Scientist: A phenylalanine sits almost at the N-terminus of our target, a universal stress protein from Oxalobacteraceae.

The target sequence is: MFDTILWPVDGSPRSFEPMAAVINLAQLSRATVVVLSIAEPRLYRAADAETLASGDIVELAHLNTAKHDVSAIRRAVQAAGVACEDMVALSASPSAEIVNVARRRGCDLIVMATRGKLGLIESLLSPSCTQEVVAASPVPVLIIP

The starting 63-residue minibinder is: MKVYQTKVRFKSKESGSWRDLIVASKKPKPKESPLYLFLEVFYKLFNGDDYEVVLETSLKDLN

Folding the sequences together gives this model.
């Protein structure tokens, strides 16, 4: 049985597809779900560098969007009778952060959706991020293609 | 580094199409394997009586 399930999401439609599976796993295990969104730091500005104030505004917007997204997911999971916490982290390495959160929160399962037959989008759900999590994870990883 | 991957494949008896779940772990199937829970989830979500289940385990070298 699992006690704490880590579910990383990136706000893409594909990342929400495993919700029913996550809810059912948690119900069967009586587990808590931790919904995690990872926001990228401002290090990847596309144009010439603006002031740090401009970059800070963009980064805050990304963090606020991530907070809104995980809060909506948490509420949906809780409505199904499952204990759920949401979390946002700021990291340039999503795979490393997923593993670090799993360790810090004592998670015993990571659930990740991938792009399977769909095209790849640059996100934490990319095949390379999933492979890095699998390689580094101290716990089982459920991959939903 | 070596990782055990178990692919849980569900073949629809009606359409013949496949659905897959992958469980990856650094240890062989432990006594408290999550695979049983994943099968139960599948039966709840997809009416598993309409599916044939096939298990494929392999050892992958990840480096």
């Amino acid at each position: 049985m699992f006690d704490t399930i880590l579910w990383p999401v990136d706000g893409s439609p594909r990342s929400f597809e495993p919700m029913a599976a996550v809810i059912n796993l948690a119900q069967l295990s009586r587990a808590t779900v931790v919904v995690l969104s990872i926001a990228e730091p401002r290090l990847y500005r596309a144009a010439d560098a603006e002031t740090l104030a401009s970059g800070d505004i963009v980064e805050l917007a990304h963090l606020n969007t991530a907070k809104h997204d995980v809060s909506a997911i948490r509420r949906a999971v809780q409505a199904a009778g499952v204990a759920c916490e949401d979390m946002v982290a700021l990291s340039a390495s999503p795979s490393a952060e997923i593993v670090n959160v799993a360790r810090r929160r004592g998670c015993d399962l990571i659930v990740m959706a991938t792009r399977g037959k769909l095209g790849l989008i640059e996100s934490l759900l990319s095949p390379s991020c999933t492979q890095e999590v699998v390689a580094a994870s101290p716990v089982p990883v459920l991959i939903i293609p | 580094m070596k990782v055990y991957q178990t692919k849980v494949r569900f073949k629809s008896k009606e359409s013949g199409s496949w659905r897959d779940l992958i469980v990856a772990s650094k240890k062989p199937k432990p006594k408290e394997s999550p695979l049983y829970l994943f099968l139960e989830v599948f039966y709840k979500l997809f009416n598993g009586d309409d599916y044939e289940v096939v298990l494929e385990t392999s050892l992958k070298d990840l480096n």

Colleague: That is target F2. All structures and outcomes here are computed, so each verdict reflects a modelled interface, not an assay.

Scientist: Take F38I, in the binder's helix. The starting design has no reliable pose, so F38 has no contacts to cite. Is this mutant's predicted binding weaker or stronger?

Colleague: Stronger, the prediction says. I38 rests against target L142, perhaps fitting where a ring is too bulky. This mutant becomes the incumbent, our best so far.

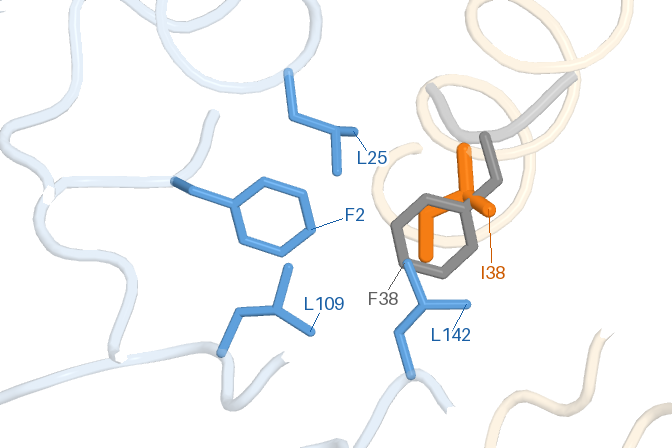
F38I near target F2, L25, L109 and L142, with the old side chain gray, the new orange and target residues blue. The close-ups each come from a single predicted structure, whose polar contacts are dashed; the text counts only contacts that most of the models share.

Scientist: Binder P34, in that helix, touches target F2. After P34V, how well is the design expected to bind?

Colleague: Probably less well. Valine still meets F2, and binder V41 gains target A21, so the contacts don't explain the decline. Proline stays.

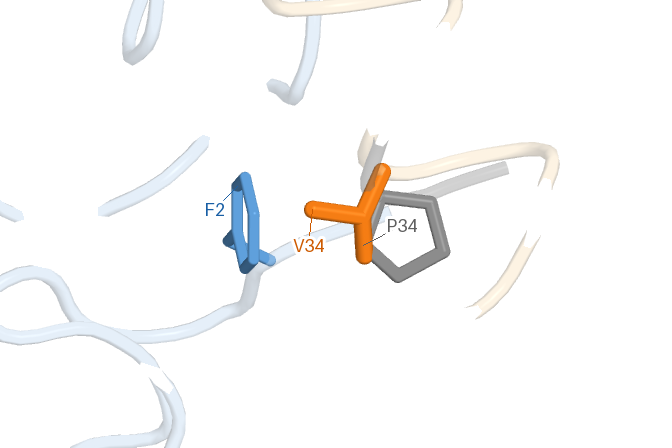
P34V beside target F2.

Scientist: Binder loop residue K26 hydrogen-bonds to the backbone of target A135. True or false: K26R weakens predicted binding.

Colleague: False; predicted binding is about equal. Arginine reaches the backbone of target A135, A136 and S137, but one hydrogen bond apparently suffices. Lysine stays.

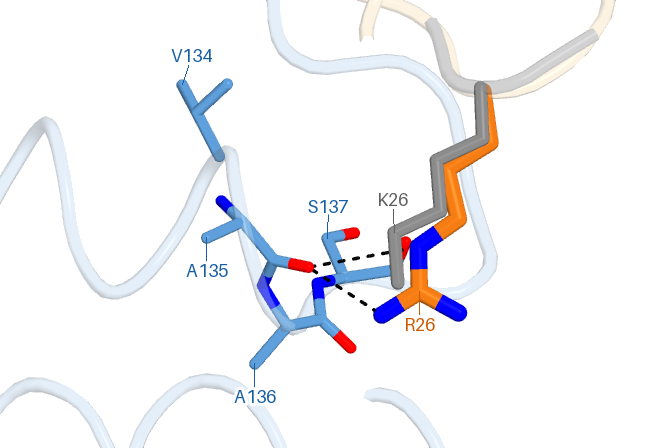
K26R beside target V134, A135, A136 and S137.

Scientist: Does P34Q, replacing the proline against target F2, improve or worsen modelled binding?

Colleague: It improves predicted binding greatly and is kept. Glutamine also lies against F2. Perhaps its flexible stem covers the ring while its polar tip stays in water.

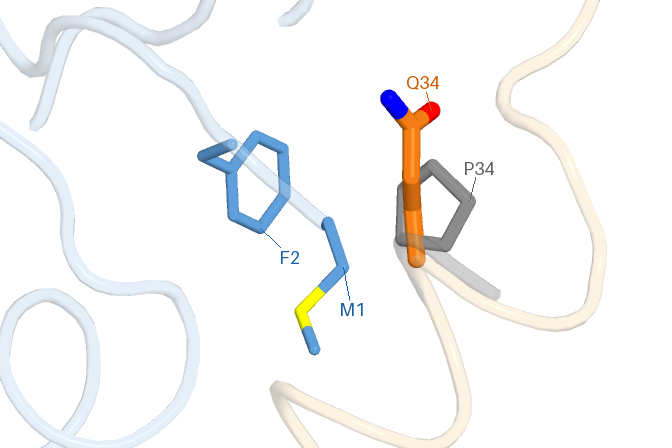
P34Q beside target M1 and F2.

Scientist: Now S33E, Q34P and L62W together. Binder S33 grazes target M1, Q34 meets F2, and loop residue L62 meets A135. Is predicted binding weaker or stronger than the incumbent's?

Colleague: Much weaker, most likely, so all are dropped. E33 and P34 keep the same partners, while W62 spreads over target Q131, V134 and A135. Losing glutamine is a plausible cause, given its earlier benefit, though the others may contribute.

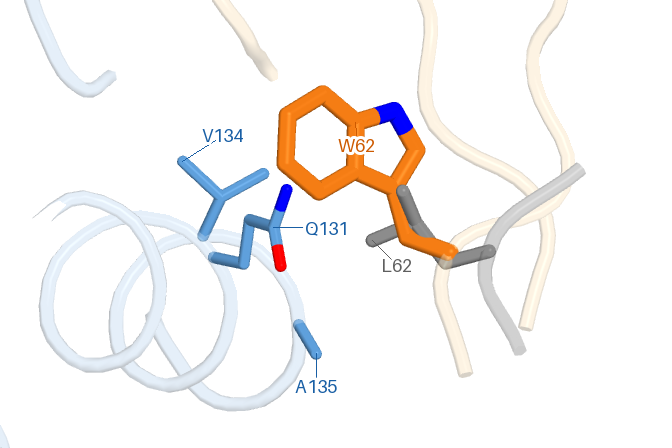
L62W beside target Q131, V134 and A135.

Scientist: On the binder's second strand, A24 touches target V134 and pairs with the backbone of V141, while S25 touches P140. K26 follows, bonded to target A135. How is computed binding after A24Y, S25M and K26S?

Colleague: Probably worse, and the incumbent stands. The strand slips by one residue: binder V23 replaces I22 in pairing with target I143, M25 takes V141, and K27 takes A135. Binder Y24 now faces target F2, P140 and L142, and binder F42 loses L142. The shifted register may crowd the helix.

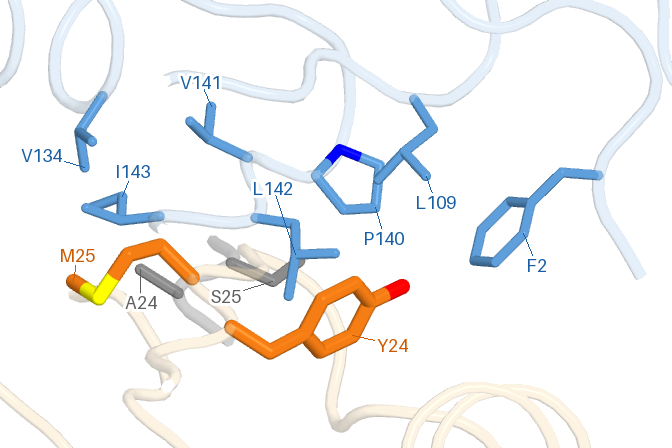
A24Y and S25M near target F2, V134 and P140 through I143, with the old binder laid onto the new pose.

Scientist: Binder V23 skims target P140 through L142, A24 sits on V134, and helix residue V41 contacts A21, N24 and L25. True or false: V23T, A24V and V41A together weaken predicted binding.

Colleague: True, and severely in the model; none is kept. Binder T23 and V24 retain the old contacts, but A41 loses target A21, and nearby binder L37 loses F2 and L25. Shrinking the valine may loosen the helix's fit, though it isn't tested alone.

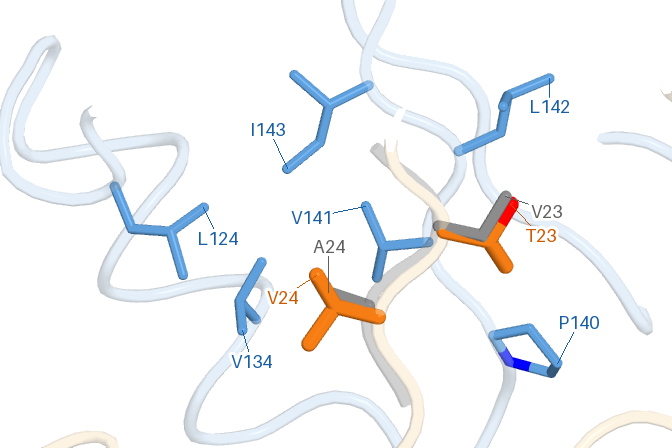
A24V and V23T near target V134 and P140 through I143.

Scientist: In the binder's helix, E40 brushes target L28, K44 hydrogen-bonds to N24, and L45 covers A20 and A21. Do E40H, K44S and L45Y together help or hurt?

Colleague: They hurt predicted binding badly and are discarded. H40 still only brushes target L28, and S44 has no lasting contact. Y45 keeps both alanines and bonds to the backbone of target E17. The lost lysine bond or the bulky ring could be responsible.

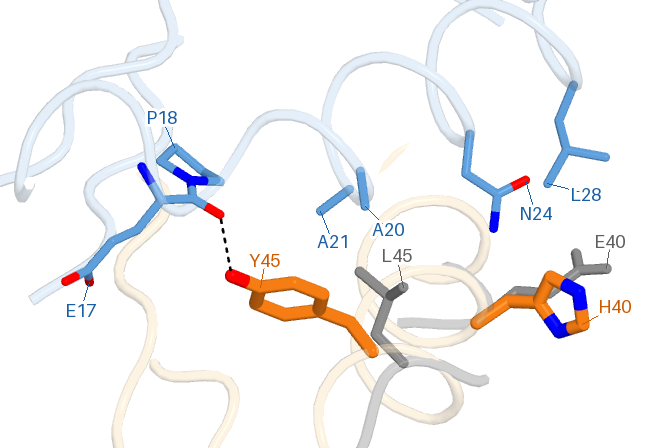
L45Y and E40H near target E17, A20, A21, N24 and L28.

Scientist: Next are I22F, A24E and S25A. Binder I22 touches target I143 and pairs with its backbone, A24 meets V134 and pairs with V141, and S25 meets P140. Is binding expected to be stronger or weaker?

Colleague: Stronger, most likely, giving a new incumbent. Both backbone pairings survive. F22 adds target P145, E24 adds I143, and A25 stays on P140. Broader coverage of the target's strand may help, but no single change can claim the credit.

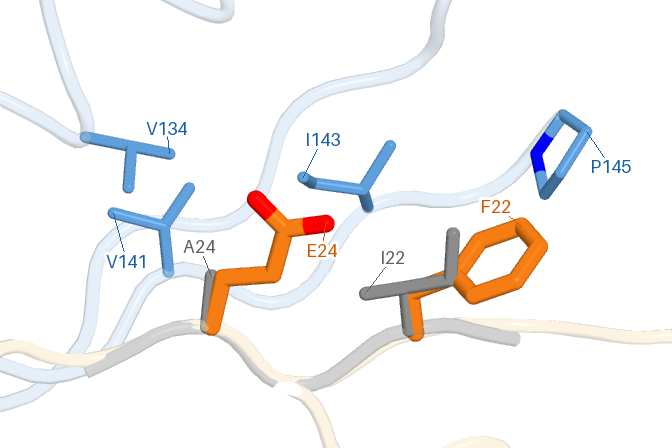
A24E and I22F beside target V134, V141, I143 and P145.

Scientist: Binder L45 still covers target A20 and A21. What is modelled binding like after L45F alone?

Colleague: Probably far poorer, so leucine remains. F45 touches the same alanines, but binder K44 loses its bond to target N24. A rigid ring may sit badly on this helix surface, which also fits the tyrosine mutant.

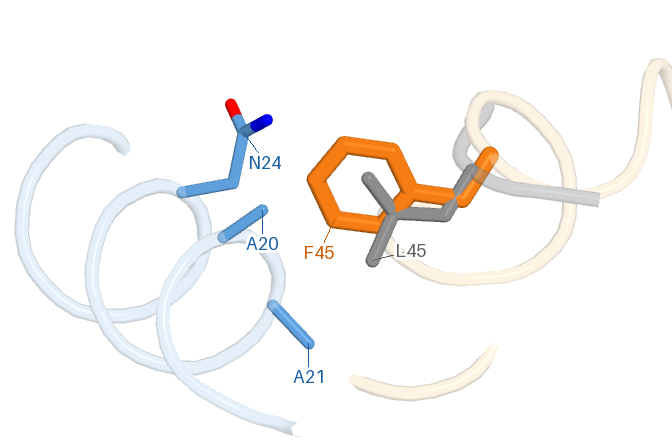
L45F beside target A20, A21 and N24.

Scientist: True or false: Q34I, replacing the glutamine on target F2, weakens computed binding.

Colleague: True; predicted binding falls sharply, and glutamine stays. I34 holds no stable contact, while binder F22 loses its side-chain contact with target I143 and binder P30 leaves P140. Like valine, isoleucine branches close to the backbone, which may be awkward here.

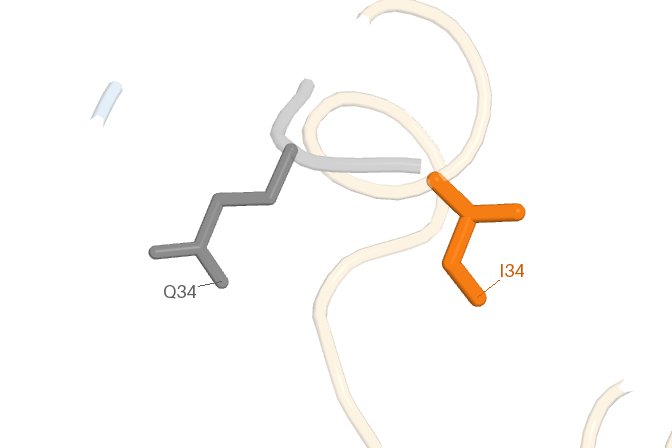
Q34I, with the old binder laid onto the new pose and no target residue close enough to draw.

Scientist: Binder loop residue P30 lies against target P140. Does P30E improve or worsen things?

Colleague: It worsens predicted binding and is dropped. Glutamate only skims P140, and binder I38 loses target L142. Proline probably provides both a nonpolar contact and a stiffer approach to the helix.

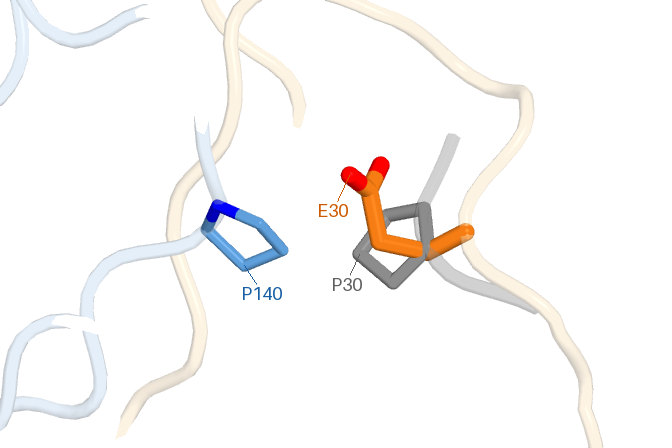
P30E beside target P140.

Scientist: Binder strand residue L21 only grazes target L142, I143 and P145. Would L21N make predicted binding weaker or stronger?

Colleague: Probably neither, so the incumbent stands. Asparagine grazes those residues plus target I144, though binder F22 loses its side-chain contact with I143. Position 21 seems peripheral enough to tolerate polarity.

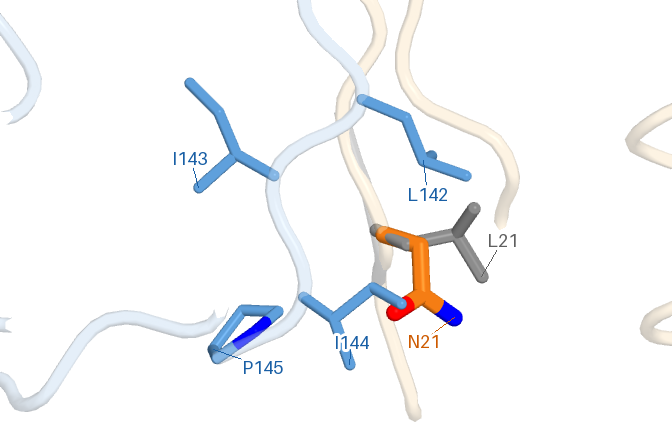
L21N near target L142, I143, I144 and P145.

Scientist: And how is predicted binding after Q34L, again at the contact with target F2?

Colleague: Probably much worse, and glutamine is retained. Leucine reaches target F2 and L109, but binder I38 loses F2, P30 loses P140, and F22 loses side-chain contact with I143. Leucine suits helices, so branching near the backbone can't be the whole story. The position seems to prefer a polar tip.

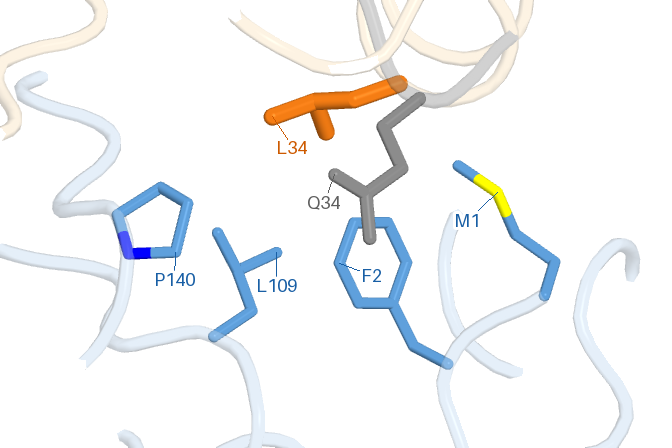
Q34L near target M1, F2, L109 and P140.

Scientist: Binder F22 covers target I143 and P145, E24 covers V134 and I143, and S33 grazes M1. True or false: F22L, E24Y and S33T together weaken modelled binding.

Colleague: True, by a wide predicted margin, so none stays. Y24 and T33 keep the same partners, but L22 misses target P145. Binder V3 also loses target V134, and P30 loses P140. A shorter reach at 22 or crowding at 24 could explain it.

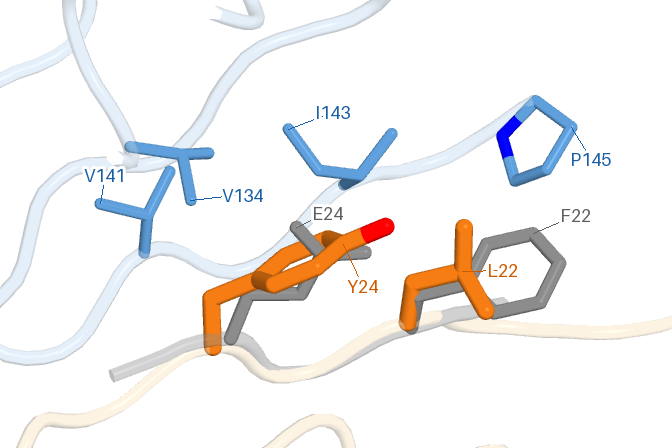
E24Y and F22L beside target V134, V141, I143 and P145.

Scientist: Binder K26 now both touches target A135 and bonds to its backbone. Does K26R help or hurt this incumbent?

Colleague: Neither; the prediction looks neutral, and lysine stays. Arginine bonds to the backbone of target A136 instead and approaches the like-charged target R103. Either basic side chain seems adequate.

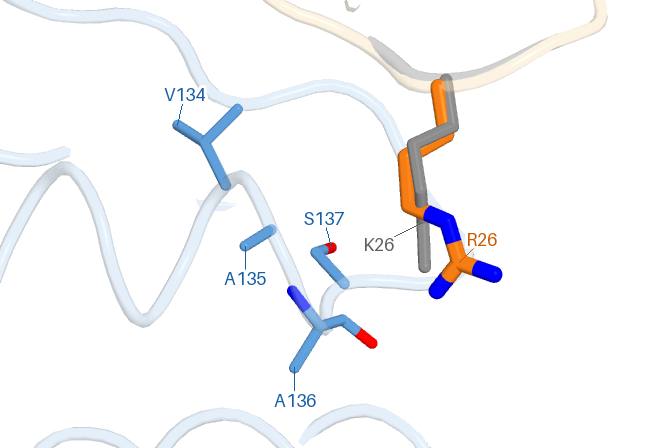
K26R near target V134, A135, A136 and S137.

Scientist: Which design is best overall?

Colleague: The one carrying I22F, A24E, S25A, P34Q and F38I. It has a confidently modelled interface and far better predicted binding than the start.

Its sequence is: MKVYQTKVRFKSKESGSWRDLFVEAKKPKPKESQLYLILEVFYKLFNGDDYEVVLETSLKDLN

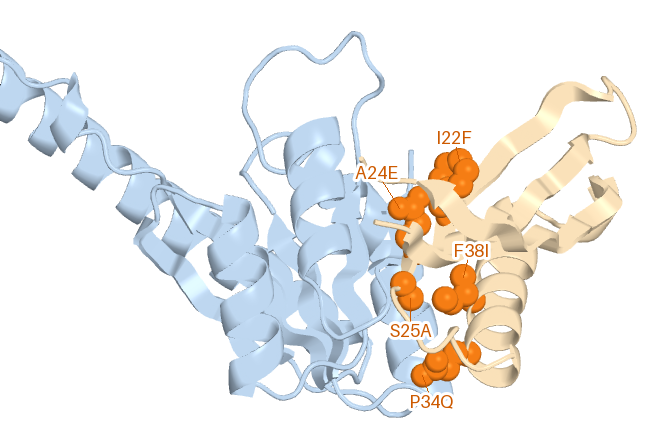
The final complex, with the target pale blue, the binder pale orange and side chains that differ from the start as orange spheres.

Scientist: So what does this target want?

Colleague: The predictions favor a strand and a helix working together. Binder positions 22 and 24 pair with the backbone of target I143 and V141. The favored strand combines an aromatic F22 reaching target P145, a long E24 across V134 and I143, and a small A25 on P140. In the following loop, they favor lysine or arginine at 26 for backbone bonding, and proline at 30.

Along the binder's helix, they favor polar Q34 on target F2 and aliphatic I38 on F2 and L142. Nonpolar binder residues L37, V41, F42 and L45 cover the patch around target A21, L25 and L142, with binder K44 bonding to target N24. They disfavor hydrophobic replacements at 34, rings at 38 or 45, glutamate at 30, and combinations that shift the strand's register.